Mutating a minibinder against a maleylpyruvate isomerase family enzyme

The target is a mycothiol-dependent enzyme of the maleylpyruvate isomerase family, from Actinomycetes.

Target sequence: MTDRLPAADLPNMVAALHAERAEMLNFTSSLTDDEWTAPSAATGWRIADVVAHIGATARNFYTPAGLRATFAASLEQLNEDPVDRRRNWSRADVMAEYQRASRRATTLLDVVRRTPATRVRVRLAELGRYPMGVMIGGALVFDHHTHLRHDMAPALGRPVPPTDAGRMRAVLTCVGATLIPGLRRSARRR

Starting binder: MKITLELIKDGEDTVVLSEIDDDGDELSFSGPVDLDDPKDKKILKKLKKILRMIRDNNTEIVEEL

Structure prediction before any mutation:
């Protein structure tokens, strides 16, 4: 009960990630250059920096350096500031990385879900070890959902793009799978 | 769709995070909790913050803690 994640939810996570990727591309394609460099609601980050963060996070799931960072011992190492490394990138370069990395991470998830590799657990810093497929899909959907709807659209005064039940289920799966077992372990150690 | 975060005090205290879509399909997670444990309090606070971050116009969020 404690460590089980709904394996049946992986096809939904692939679909949710495709949908969030499409939403992000649609949203960013409409931005003026002034909007691209405007402050987001994430303190210290411009809109460009939020997109760069999401692209870098997606890249972490399919590169050796990114996988090593995912296995890091602390959230501080996972939160190494990849945004600083990208602050001087052109809009085109930030978008190219986002498009490529989000596509590759989605493809990786789609491949992994059909193989025994879906049972491989990965460490998310000090939070514990979780099935890789759920962490890739859930974390990326959560990252897209919250940044677009919390940090980007509101900061620009733009309509907040709607979500749907499938995307929300992917988000809740990630949240439930990472936080609820922490409660159970604390209470049950006694 | 409706998202619920609730505390059930029936024997062992239990936190339940659930979602019911408009078709009635349910996704849920539950686990025991010790409300006097600072670590469990911190996790509950983070759950509440996350639920506010994911809210949108089509989602009813109910906190029954």
């Amino acid at each position: 009960m404690t460590d089980r994640l709904p394996a049946a939810d992986l096809p939904n996570m692939v679909a949710a990630l495709h949908a969030e990727r499409a939403e992000m591309l649609n949203f960013t394609s409409s931005l003026t250059d002034d909007e691209w460099t405007a402050p987001s609601a994430a303190t210290g980050w411009r809109i460009a920096d939020v997109v760069a963060h999401i692209g870098a996070t997606a890249r972490n799931f399919y590169t050796p350096a990114g996988l090593r960072a995912t296995f890091a011992a602390s959230l501080e190492q996972l939160n190494e500031d990849p945004v600083d490394r990208r602050r001087n990138w052109s809009r085109a370069d930030v978008m190219a990385e986002y498009q490529r990395a989000s596509r590759r991470a989605t493809t990786l998830l789609d491949v992994v879900r059909r193989t025994p590799a879906t049972r491989v657990r990965v460490r998310l810093a000090e939070l514990g070890r979780y099935p890789m497929g759920v962490m890739i899909g859930g974390a990326l959907v959560f990252d897209h959902h919250t940044h677009l709807r919390h940090d980007m659209a509101p900061a620009l005064g733009r309509p907040v793009p709607p979500t749907d039940a499938g995307r929300m289920r992917a988000v809740l799966t990630c949240v439930g799978a990472t936080l609820i077992p922490g409660l159970r372990r604390s209470a049950r150690r006694r | 769709m409706k998202i619920t975060l609730e505390l059930i005090k029936d024997g062992e205290d239990t936190v339940v995070l659930s979602e019911i879509d408009d078709d009635g399909d349910e996704l849920s997670f539950s686990g025991p909790v010790d409300l006097d444990d600072p670590k469990d309090k911190k996790i509950l606070k983070k759950l509440k913050k996350i639920l506010r971050m994911i809210r949108d116009n089509n989602t009813e969020i109910v906190e029954e803690l």

The structures and effects on binding described here all come from computer prediction, and none has been measured.

The first mutant combines M1→I and L51→A, and predicted affinity falls. In the starting design, our reference, binder M1 rests against the target's A165 and M168, while helix residue L51 grazes target L172. The model cannot place the mutant with confidence. Both mutations shorten a hydrophobic side chain, and either could be responsible.

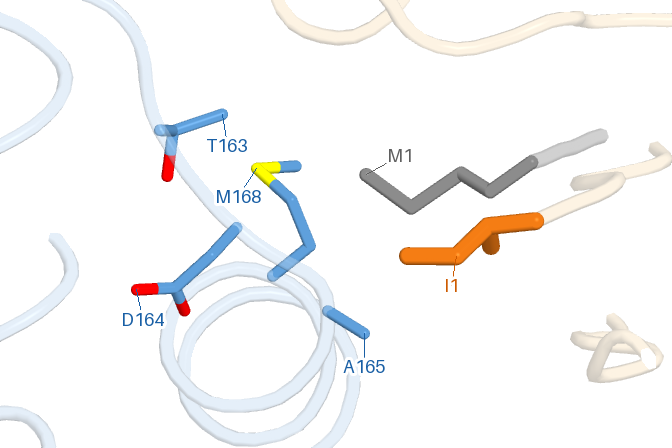
M1→I near target T163, D164, A165 and M168, with the old side chain in gray, the new one in orange and target residues in blue. Throughout, dashed lines are the polar contacts of just the one model drawn; the text counts only contacts that most of the models share.

With L17→D and F29→Y, predicted binding is much weaker, and the pose is again uncertain. Binder L17, on the second strand, lightly touches target V175, G176 and I180. F29, on the third, covers target L172, T173, G176 and I180. Adding a charge and a hydroxyl to this mostly nonpolar surface may be costly, since polar groups must give up water to be buried.

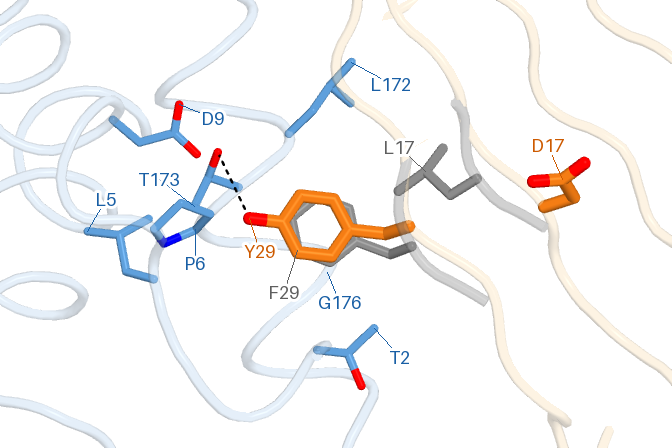
F29→Y and L17→D, with target residues including L172, T173 and G176.

The pair I3→Q and D40→E is predicted to be harmful. Binder I3 reaches from the first strand to target M168 and L172, and helix residue D40 lies against target L183. An amide is a poor chemical match for those first two neighbors, but with two mutations and no reliable pose, the cause stays open.

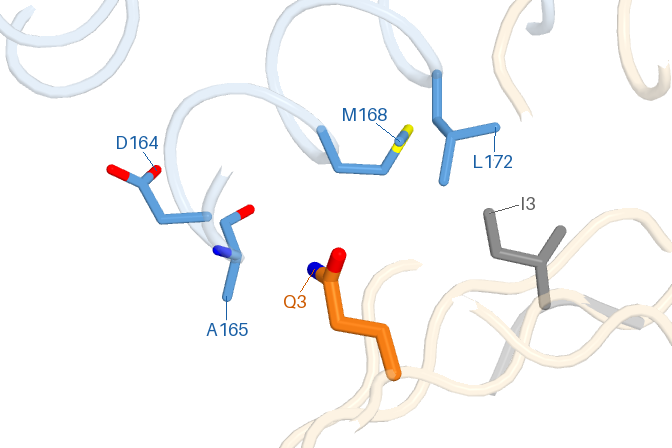
I3→Q laid onto the reference pose, beside target D164, A165, M168 and L172.

Next come E26→A and D56→T, and predicted affinity rises. Binder position 26, on the third strand, only brushes target R169 before and after. In a loop, D56 skims target T163, and threonine adds light contact with target H145 and R149. Binder M53 also gains packing against target F142 and a backbone hydrogen bond to target H150. Shedding two acids may help this edge settle, though neither mutation can be credited alone. Both are kept in the new reference.

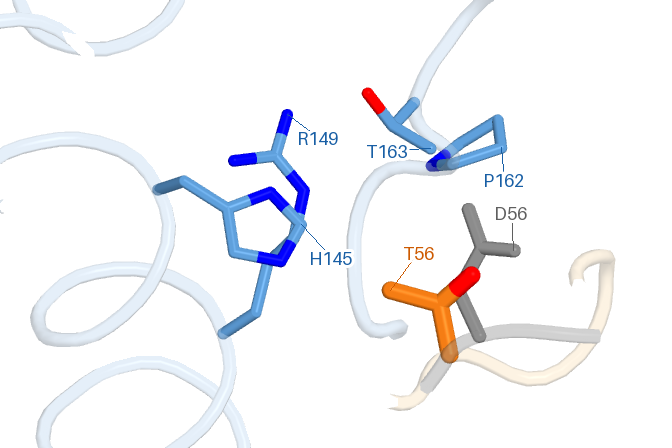
D56→T beside target H145, R149, P162 and T163.

F29→Y on its own makes the binder less likely to bind, by the model. Tyrosine keeps the contacts with target T173, G176 and I180, adds target L5 and L172, and hydrogen bonds to T173. Elsewhere, binder M53 leaves target F142. The extra contacts do not explain the decline; perhaps the new bond fails to repay the cost of burying a hydroxyl.

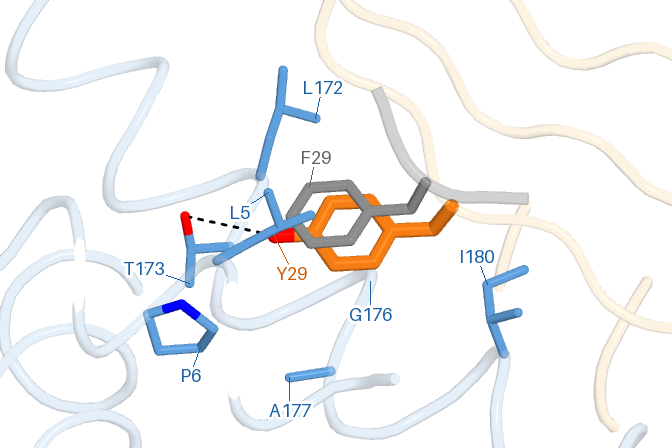
F29→Y among target residues including L5, L172, T173, G176 and I180.

K46→I leaves predicted affinity about where it was. On the binder's helix, isoleucine sits more fully against target L179 than lysine does, while binder M53 and N58 lose touch with target F142 and P162. The greasier side chain brings no clear benefit, so K46 stays.

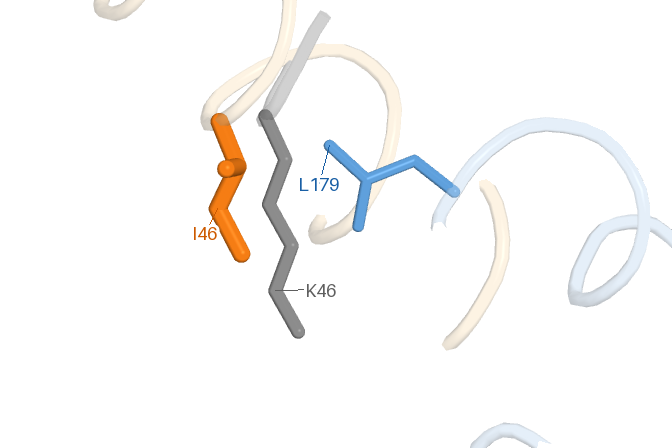
K46→I next to target L179.

For E19→Y, the predicted effect is strongly positive. Binder E19, on the second strand, forms a salt bridge with target R169 and touches target L172. Tyrosine gives up the salt bridge, lies against target M168, R169 and L172, and hydrogen bonds to the backbone of target A165. Binder L17 and L27 also close in on target L172 and T173, respectively, although M53 loses its F142 contact and its bond to H150.

The ring probably suits this site because it covers nonpolar surface, including the stalk of the arginine, while its hydroxyl still finds a partner. A surface salt bridge, competing with water, is often worth less than it looks. Y19 joins the reference.

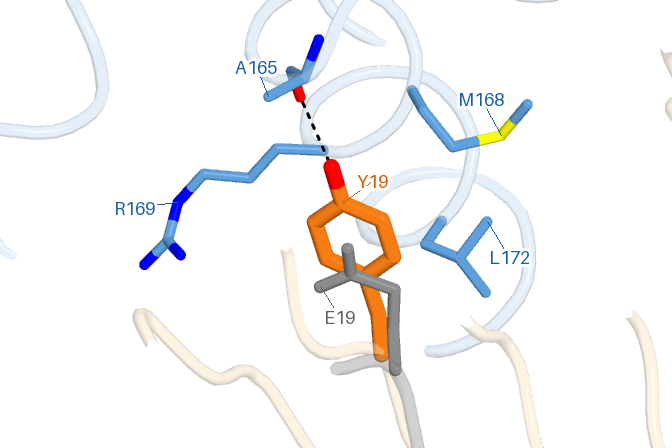
E19→Y with target A165, M168, R169 and L172.

D40→N is predicted to be harmless but no real help. Either side chain at this binder helix position touches target L183 and hydrogen bonds to the backbone of target R184, and asparagine adds some packing on R184. The bond seems not to need a charge. The reference keeps D40.

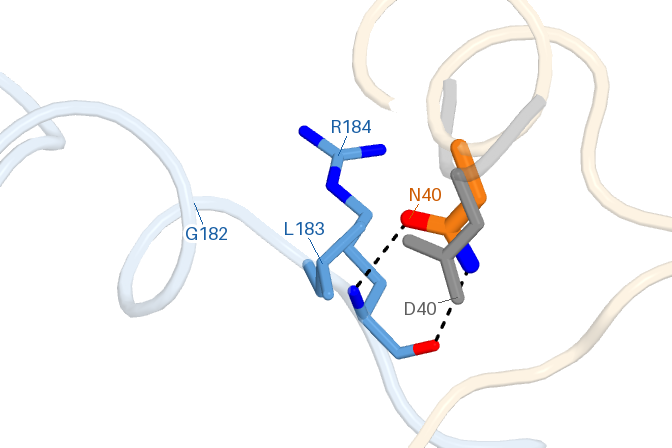
D40→N beside target G182, L183 and R184.

Predicted binding holds steady with V33→A. This binder loop residue sits at the fringe of target L183 and R184, and alanine still just reaches L183. Valine apparently contributes little here, and the mutation is not kept.

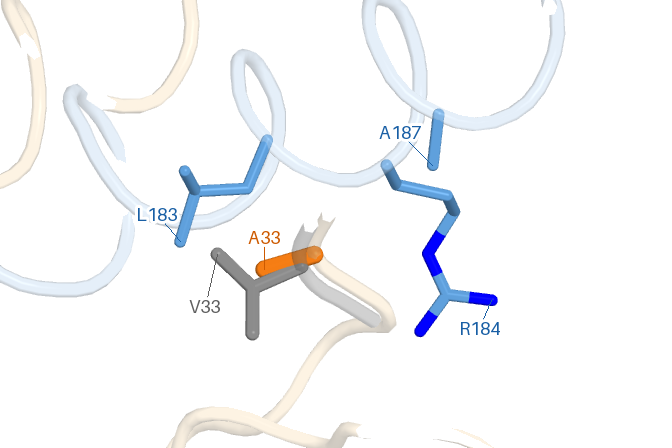
V33→A near target L183, R184 and A187.

When R52→S and I54→F are made together in the binder's helix, predicted affinity falls sharply. Position 52 has no lasting target contact in either form. I54 fits against target H145 and V171, with a backbone hydrogen bond to H145. Phenylalanine reaches further, to target M168 and L172, but that bond disappears, and binder I3 and L17 lose their hold on M168 and L172, respectively. The ring may be crowding out its neighbors, though serine could also weaken the helix.

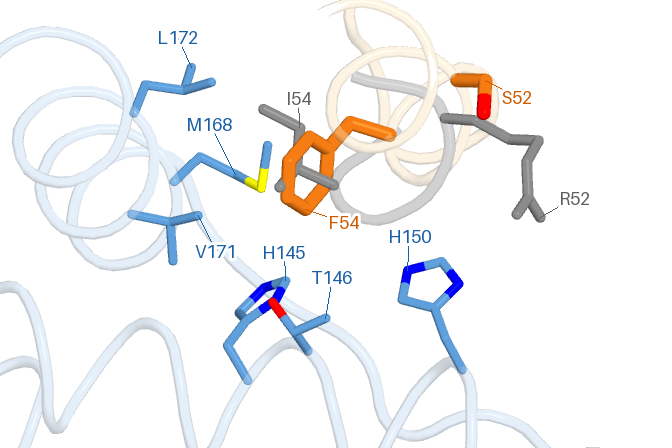
I54→F and R52→S, with the old binder laid onto the new pose near target H145, M168, V171 and L172.

The mutant carrying L17→P and K39→Y is far less likely to bind, by the model. Binder position 17 trades target L172 for I180, and binder I3 also comes off L172. In the helix, K39 has no steady partner, whereas tyrosine meets target G182 and S186. Proline lacks the backbone NH used in strand pairing, so a distorted sheet is a plausible cause, although the tyrosine cannot be ruled out.

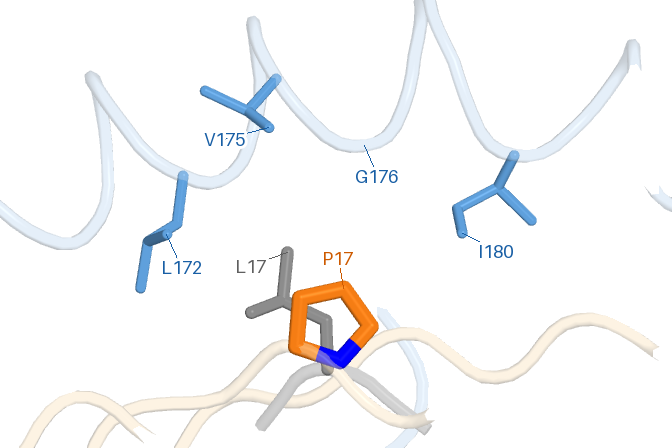
L17→P with target L172, V175, G176 and I180.

V33→I with K39→R has a roughly neutral predicted effect. Isoleucine gives the binder's loop firmer contact with target L183, while arginine puts a positive charge near the target's own R189. These effects may cancel, or both may be minor. The reference is unchanged.

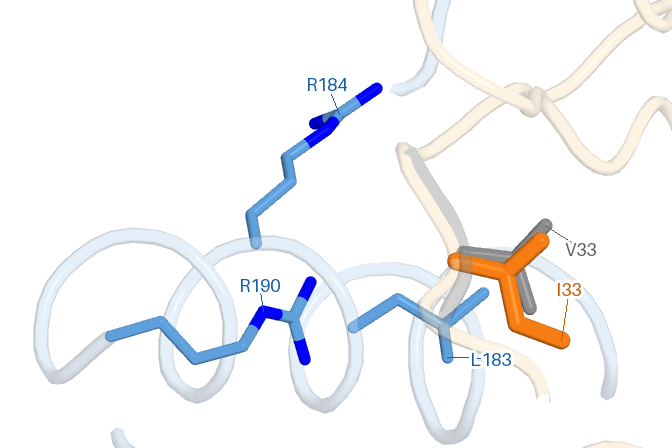
V33→I near target L183, R184 and R190.

Predicted binding is weaker with L27→Q and D37→F. Binder L27, on the third strand, spans target R169, L172 and T173, but glutamine only grazes R169. Loop position 37 stays at the margin of target S186 with either residue. Binder M1 also shifts from target T163, D164 and A165 to L172. Losing the leucine's packing is the likelier explanation, though it is not tested separately.

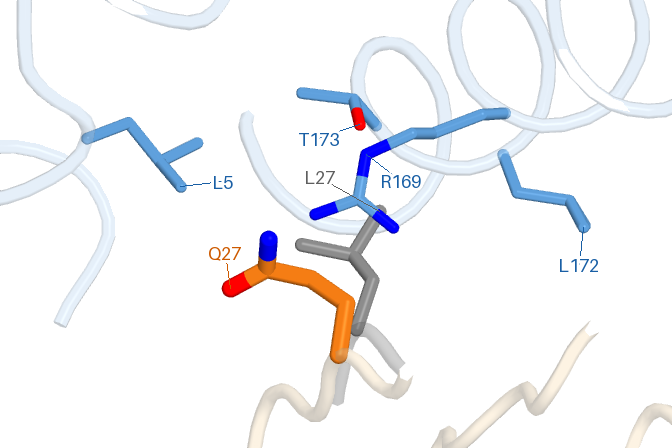
L27→Q with target L5, R169, L172 and T173.

L44→I makes little difference to predicted affinity. The leucine, in the binder's helix, has no consistent target contact, and isoleucine only skims target L183. This conservative swap is left out.

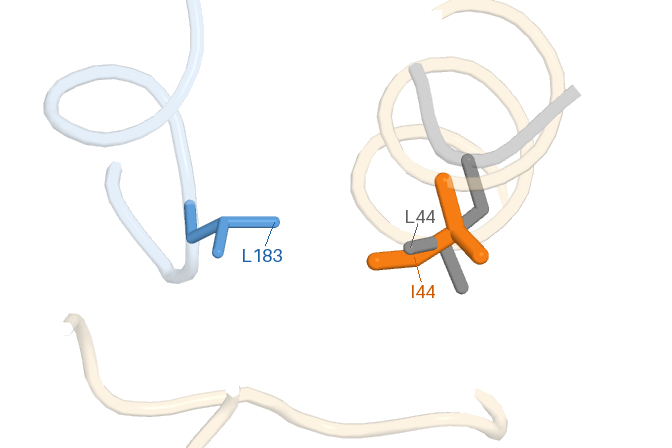
L44→I near target L183.

With S28→E, predicted binding is essentially unchanged. Neither residue engages the target steadily, although this third-strand position lies between binder L27 and F29. That fits the way side chains alternate between the faces of a strand. Binder A26 gains a backbone hydrogen bond to target R169 without evident benefit, and S28 stays.

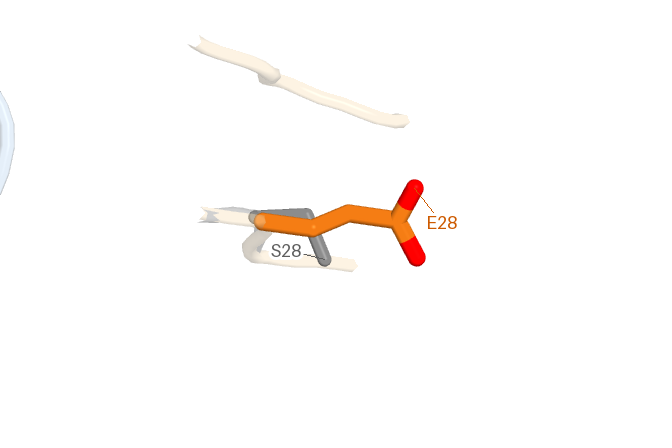
S28→E, with no target residue close enough to be drawn.

M53→Y together with T56→W is predicted to be very harmful. Binder M53, on the helix, rests on target H150; tyrosine adds packing on target T146 and hydrogen bonds involving H150 and D151. In the binder's loop, tryptophan presses against target R149, V160 and T163, where threonine makes only light contacts. Meanwhile, binder M1 loses target T163 and D164, and binder I3 loses target M168. The bulky rings may win local contacts at the expense of the overall fit, though their effects cannot be separated.

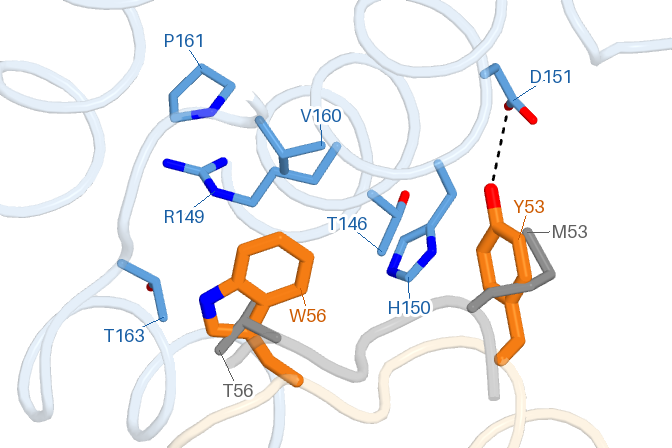
T56→W and M53→Y among target residues including T146, R149, H150, D151, V160 and T163.

The best design overall carries E19→Y, E26→A and D56→T. Its predicted binding is much stronger than the starting binder's, and its interface is modelled with confidence.

Final binder: MKITLELIKDGEDTVVLSYIDDDGDALSFSGPVDLDDPKDKKILKKLKKILRMIRTNNTEIVEEL

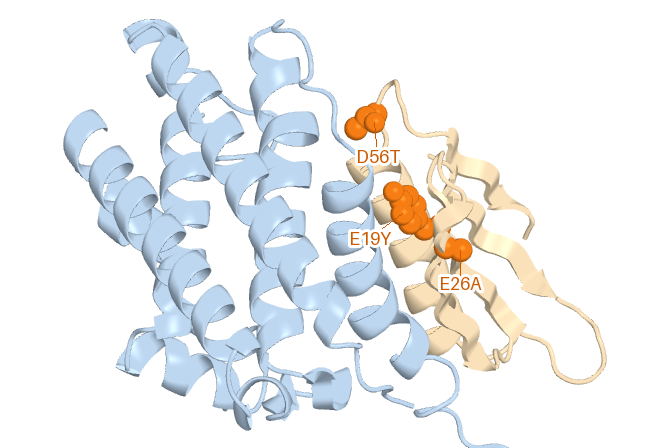
The final complex, with the target in pale blue, the binder in pale orange and the side chains that differ from the start as orange spheres.

For this target, the predictions favor a largely hydrophobic cover over the helix running from A165 to G182. From the binder's strands, I3, L17 and L27 gather around target L172, and F29 lies over target G176 and I180. From the binder's helix, I43 and L47 meet target L179, I50 meets target F142 and V175, and I54 meets target H145 and V171. The clearest single preferences are tyrosine over glutamate at binder position 19, where it combines packing with a bond to the target backbone, and phenylalanine over tyrosine at 29. Binder position 40 accepts aspartate or asparagine to bond with the backbone of target R184, while positions 28, 33, 44 and 46 tolerate the swaps tried.

The predictions also favor keeping nonpolar side chains at binder positions 3, 17 and 27, avoiding proline at 17, and avoiding large rings at 53, 54 and 56, though all of this rests on double mutants. Throughout, an added contact is a poor guide by itself, and it is worth checking whether the packing around target M168 and L172 survives.